The face of MntR addressed here poses a mixed chemical problem: its helices set greasy side chains among acids and bases, so a binder must cover nonpolar surface without stranding charges. The target is a transcriptional regulator from Spirochaetaceae, and the binder is a 64-residue miniprotein with two helices. All structures here are computed, and every effect on binding is a prediction drawn from them, not a measurement.

Target sequence: MTEYSESLEMYLETILDLSVDGDEVYSVDVAKKLKVSKPSVNRALGILKNDGMINHEHYGSISLTKQGLALAEDVRLRHDSIKAFLICSLNLDPALAEKDACRMEHILSPGTLEAIKDFVKSHTKEPT

Starting binder: SRYEERRAKIAAFRAQLPKVQELARRRRERQKRGGSTEADRAEDRKGWRALAELLDIDSEIMSL

Modelled complex:
């Protein structure tokens, strides 16, 4: 699995979110969504393009490659799984859970995620 | 193929997620009322099982 910085994962996830229903995605859309400068966006998109994660010609729209899509989907799945855990297991308000899941999805270790899954399974057992 | 298997599992995850969310919403409503009947506990266990299934699908995708 390719390990990316937290910010590069955020870019891939953002491109995926903006491309819902086949919408065209441009660098300005990414900059607006992430509230980052145009130079920062251009640098990140350059890295992602060179790594084979996106297709992006200057002045053109941004699209995910197969590899970029898979990684963006993995980040989104981590987000959704963590949010579901926070709401279902800890009874967090959905708005708070969304906010915290966005932060946690990039930093939680595989061991912590596995422990969360084990904890949830332990609560599925019926009392003896 | 591995690609097709991954697509199928992501679709299963997306189908399961709304079920988990709805059961969580119902659990929050029961907890606000202080509900603690056997029916409430059974419904809570259904929510836990739905979440566990969701997380199992997540693990299967990550293992591909």
């Amino acid at each position: 699995m390719t390990e990316y910085s937290e910010s590069l994962e955020m870019y891939l996830e953002t491109i995926l979110d903006l491309s819902v229903d086949g919408d065209e995605v441009y660098s300005v859309d990414v900059a607006k969504k992430l509230k980052v400068s145009k130079p920062s966006v251009n640098r990140a998109l350059g890295i992602l393009k060179n790594d084979g994660m996106i297709n992006h010609e200057h002045y053109g729209s941004i699209s995910l490659t197969k590899q970029g899509l898979a990684l963006a989907e993995d980040v989104r799945l981590r987000h959704d799984s963590i949010k579901a855990f926070l709401i279902c297991s800890l009874n967090l308000d959905p708005a708070l859970a969304e906010k915290d899941a966005c932060r946690m999805e990039h930093i939680l270790s595989p061991g912590t995620l596995e422990a969360i899954k084990d904890f949830v399974k332990s609560h599925t057992k019926e009392p003896t | 193929s591995r690609y097709e298997e991954r697509r199928a599992k992501i679709a299963a995850f997306r189908a399961q997620l709304p079920k988990v969310q709805e059961l969580a919403r119902r659990r929050r409503e029961r907890q606000k009322r202080g509900g603690s009947t056997e029916a409430d506990r059974a419904e809570d266990r259904k929510g836990w099982r739905a979440l566990a299934e969701l997380l199992d699908i997540d693990s299967e995708i990550m293992s591909l």

At the outset, the binder's first helix runs from target Ala70 to Leu92, while its second lies against target Ser81, Phe85, Val120 and their neighbours. Each mutant is built on the running best, initially this design.

The predicted affinity of Arg27→Pro + Trp48→Phe + Leu55→Glu, set against the running best, comes out far behind. No reliable bound arrangement emerges. Proline may bend the first helix and cannot supply Arg27's hydrogen bond to the target's Cys88 backbone, phenylalanine shrinks a broadly packed ring, and glutamate brings charge beside target Val120. Any could be responsible.

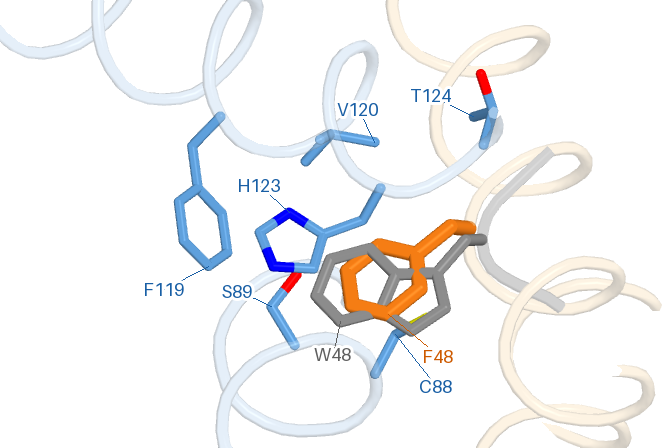
Trp48→Phe near target Phe119, Val120 and His123, with the old side chain gray, the new one orange and target residues blue. Throughout, dashed lines are the polar contacts of just the one model drawn; the discussion ignores those that don't recur across predictions.

With Leu55→Met on the binder, predicted affinity decreases sharply. Methionine keeps target Lys117 and Val120 but trades Ser81 for Ile116. Its flexible chain may fill the space less snugly, though such modest contact changes hardly explain so large a drop.

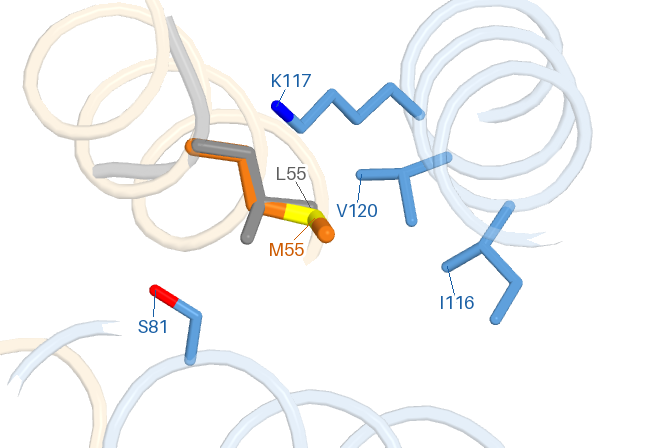
Leu55→Met beside target Ser81, Ile116, Lys117 and Val120.

Per the model, binding after Tyr3→Arg + Ala52→Glu + Asp58→Leu moves steeply downward. Binder Tyr3 and Ala52 only graze the target, and leucine cannot make Asp58's hydrogen bond to target Ser81. With no dependable complex to inspect, the cause stays open.

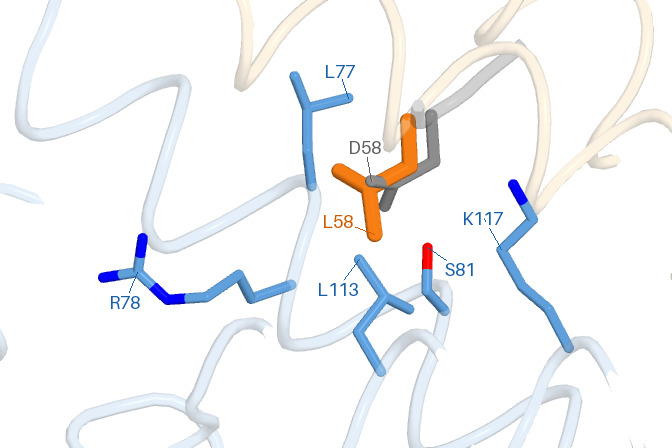
Asp58→Leu among target Leu77, Arg78, Ser81 and Leu113.

I read Arg41→Lys as a predicted gain for binding. Neither side chain holds a steady contact with the target, and both are positive, so contacts offer no explanation. This mutant becomes the running best.

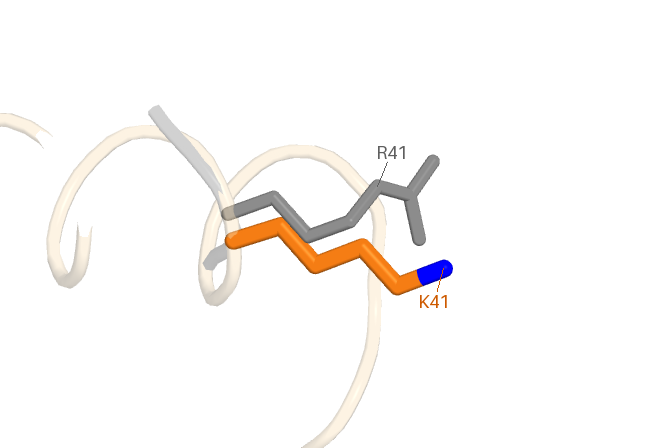
Arg41→Lys, with no target residue near enough to draw.

It seems from the model that Tyr3→Phe + Leu55→Phe + Asp58→Phe binds more strongly than the running best. Binder Phe55 keeps target Ser81 and Lys117, gives up Val120, and reaches Phe85 and Ile116. Binder Phe58 exchanges a hydrogen bond for packing against target Leu77, Arg78, Ser81 and Leu113, while position 3 stays out of steady contact. The rings at 55 and 58 plausibly bury more nonpolar surface, but their contributions cannot be separated. All three mutations are carried forward.

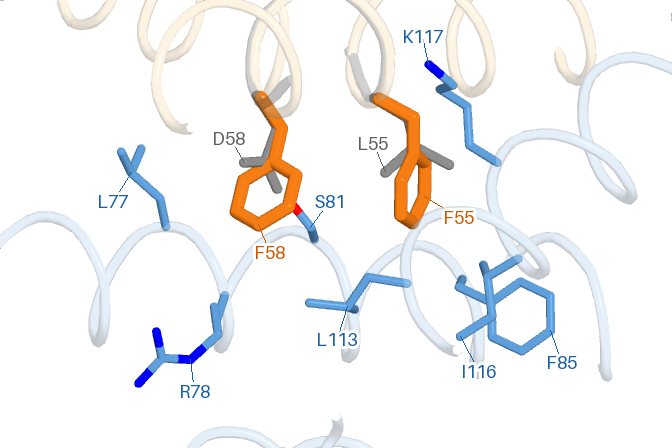
Leu55→Phe and Asp58→Phe against target Leu77, Ser81, Phe85, Leu113 and Ile116.

I'd call Ala24→Glu a heavy loser for predicted binding. The longer side chain adds target Ile87 to its contact with Cys88, but binder Arg27 loses its hydrogen bond to the Cys88 backbone. An acid beside these nonpolar residues may be costly in this setting.

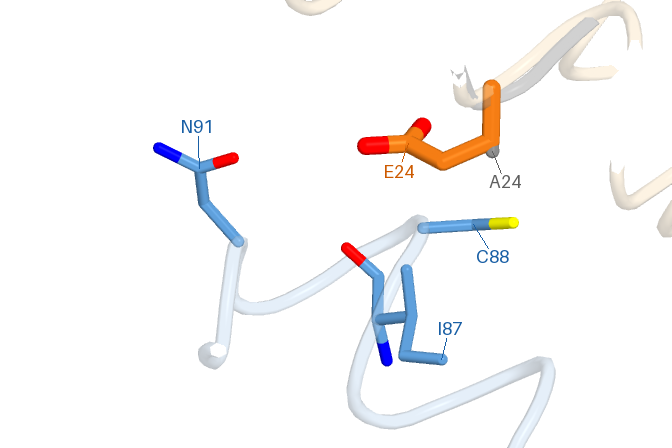
Ala24→Glu near target Ile87, Cys88 and Asn91.

The computed affinity of Arg7→Pro comes out behind that of the running best. The salt bridge to target Glu73 disappears, and proline, lacking a backbone NH, may also disturb the helix. Farther away, binder Arg28 loses its hydrogen bond to the target's Leu92 backbone, and binder Arg45 swaps a salt bridge with Glu126 for packing on Pro127.

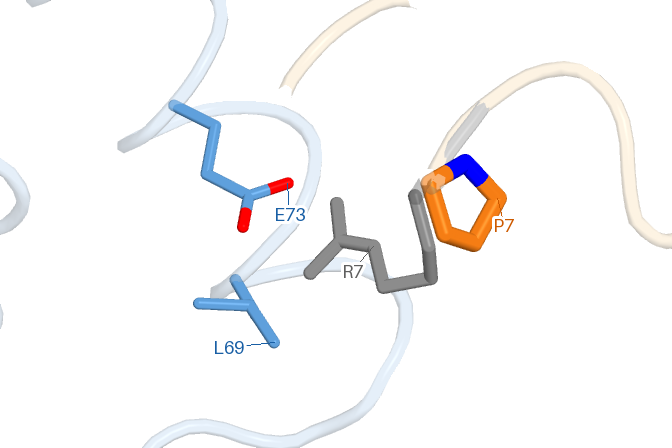
Arg7→Pro beside target Leu69 and Glu73.

With Leu51→Ile, expected affinity falls far below the running best. Isoleucine retains target Ala84, Phe85 and Val120 and adds Cys88, yet binder Arg28 lets go of the Leu92 backbone and rests on Pro94. Branching close to the backbone may shift how the helix seats. Touching more residues need not mean fitting better.

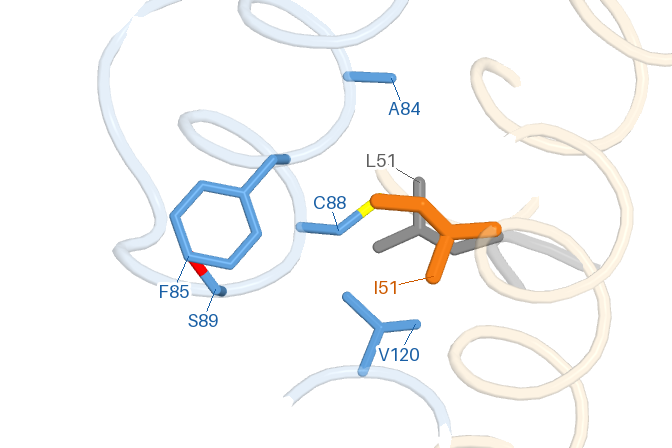
Leu51→Ile among target Ala84, Phe85, Cys88 and Val120.

Modelled binding after Pro18→Ala + Ala24→Glu + Arg49→Lys moves upward. Binder Glu24 again meets target Ile87 and Cys88, and Arg27 again loses its backbone bond. This time, however, binder Arg28 gains a hydrogen bond to the Ile87 backbone, and binder Phe3 settles on target Lys66. Lys49 keeps its predecessor's packing on target Thr124. Ala18 makes no steady contact, but removing a proline may relax the helix enough to accommodate Glu24. That is only an inference, and the three mutations enter the running best together.

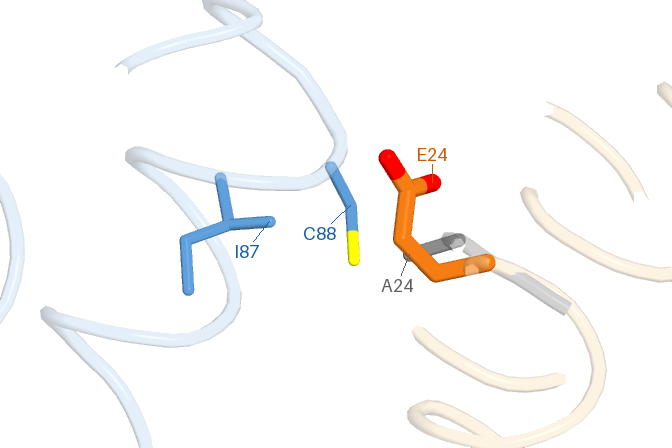
Ala24→Glu against target Ile87 and Cys88.

The way I see it, Arg6→Lys + Phe13→Ala + Trp48→Val is a large predicted loss. The model cannot place this mutant with confidence. In the running best, Arg6 bonds to the target's Ala70 backbone and pairs with Glu73 and Asp74, a network that lysine may struggle to span. Alanine and valine also remove the rings that cover target Leu77 and Phe119, respectively.

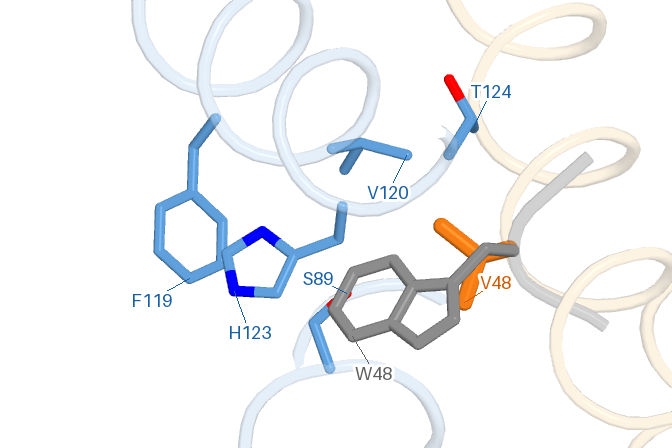
Trp48→Val near target Ser89, Phe119, Val120 and His123.

Ile10→Trp + Arg45→Asn + Leu51→Met appears, by prediction, to bind far less strongly than the running best. Binder Trp10 extends beyond target Glu73 to Arg76 and Leu77, and Met51 adds Phe85 and Cys88. Asn45 contacts target Lys125 and bonds to its backbone, in place of a salt bridge with Glu126. Crowding or the lost charge pair could outweigh the new contacts.

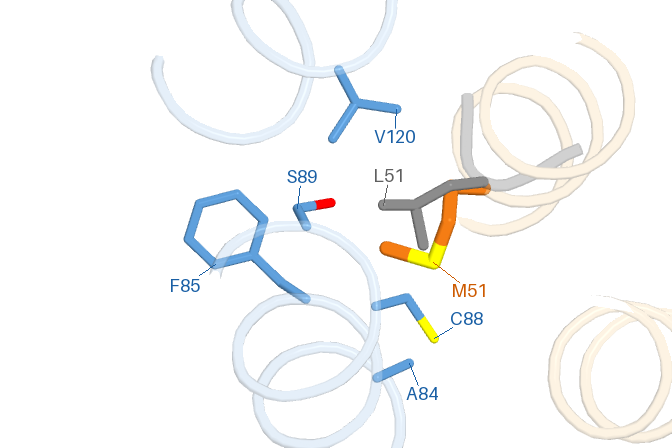
Leu51→Met among target Ala84, Phe85, Cys88 and Val120.

I'd count Glu24→Ala + Arg28→Lys + Trp48→Phe a loser for modelled binding. Ala24 only brushes target Ile87 and Cys88, and Lys28 lacks arginine's hydrogen bonds to the Ile87 and Leu92 backbones. Phe48 holds Thr124 alone, where tryptophan also covers Ser89, Phe119, Val120 and His123. Binder Arg27 switches from target Asn91 back to Cys88, apparently too little compensation.

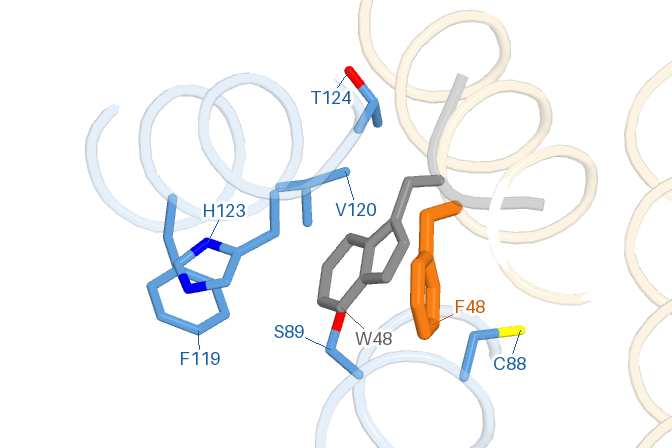
Trp48→Phe near target Phe119, Val120, His123 and Thr124.

Set against the running best, the expected affinity of Arg7→Gln + Arg27→Ile + Phe58→Asn comes out behind. Neutral glutamine forfeits the salt bridge to target Glu73, isoleucine drops the hydrogen bond to Asn91, and small, polar asparagine skims Leu77 and Arg78 without reaching Leu113. Each could contribute.

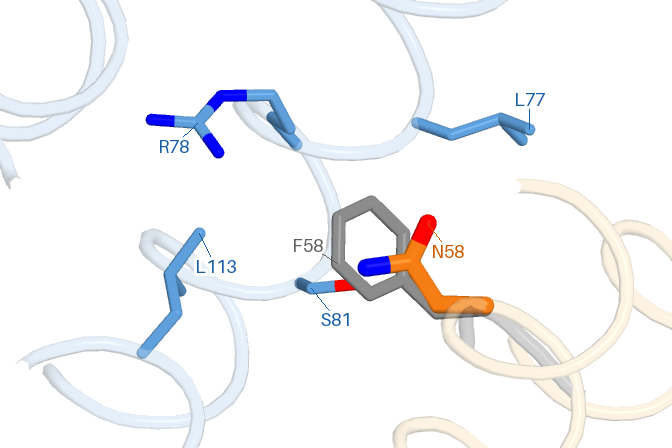
Phe58→Asn beside target Leu77, Arg78, Ser81 and Leu113.

With Leu17→Tyr + Trp48→Arg + Leu51→Trp, predicted affinity drops greatly. No trustworthy binding mode is found. Larger rings replace leucines that sit against target Asp80 and against Ala84 and Val120, while arginine brings charge to a largely nonpolar patch. Overfilling and charge burial are both plausible.

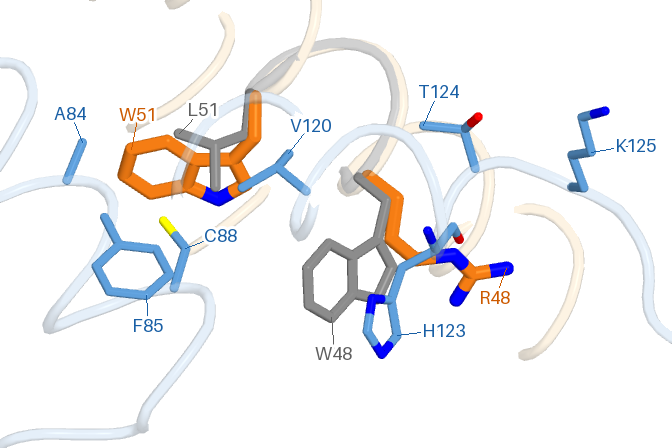
Leu51→Trp and Trp48→Arg, laid onto the earlier design's pose, near target Ala84, Phe85, Val120 and His123.

Per the model, Arg7→Asn + Phe55→Leu + Ile61→Ala sends binding far downward. Asn7 leaves target Glu73, and Ala61 scarcely reaches Leu77. Leu55 recovers Val120 but surrenders Phe85 and Ile116, while binder Phe58 slips off Leu113. Thinner packing along the second helix probably compounds the lost salt bridge.

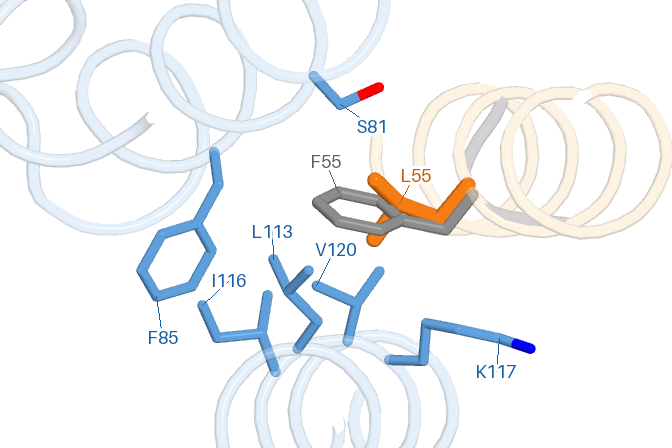
Phe55→Leu among target Ser81, Phe85, Ile116 and Val120.

As I read it, Arg14→Glu is a major loss for predicted binding. Binder Arg14 forms a salt bridge with target Asp80 despite lying near the like-charged Arg76. Glutamate keeps no steady contact with either, suggesting that pairing with Asp80 matters more than relieving that repulsion.

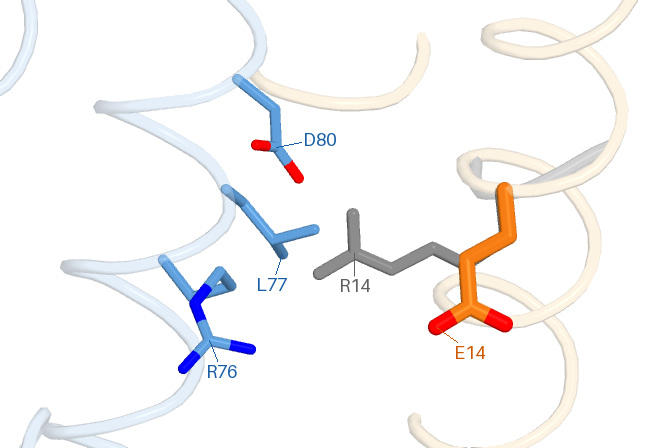
Arg14→Glu near target Arg76, Leu77 and Asp80.

The best design overall therefore carries Tyr3→Phe + Pro18→Ala + Ala24→Glu + Arg41→Lys + Arg49→Lys + Leu55→Phe + Asp58→Phe. Its interface is modelled with confidence, and it is predicted to bind far better than the start.

Final binder: SRFEERRAKIAAFRAQLAKVQELERRRRERQKRGGSTEADKAEDRKGWKALAELFDIFSEIMSL

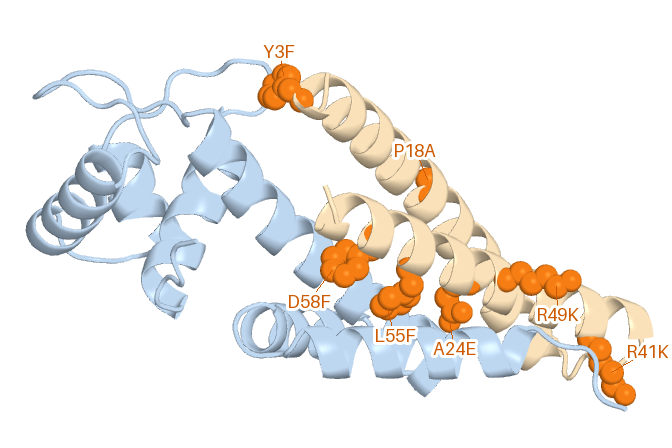
The final complex, with the target pale blue, the binder pale orange and side chains that differ from the start as orange spheres.

For this target, the predictions favor arginines on the first helix: at binder positions 6, 7 and 14, facing target Glu73, Asp74 and Asp80, and at 28, bonding to the backbone of Ile87 and Leu92. Of these, only 7 and 14 are tested alone. Binder Phe13 and Ile61 cover target Leu77, while Arg45 and Asp56 add salt bridges to Glu126 and to Lys117 and Lys121.

On the second helix, the predictions favor a closely fitted nonpolar surface: tryptophan at 48 over target Phe119 and Val120, leucine at 51 against Ala84, and phenylalanines at 55 and 58 reaching Phe85, Ile116, Leu77 and Leu113. The evidence for these rings comes from combined mutations. The predictions disfavor proline in the first helix, an acid at 14, smaller or charged residues at 48, isoleucine at 51 and methionine at 55. Glutamate at 24 is favored only alongside Ala18 and Lys49, so a side chain has to be judged in the design that carries it.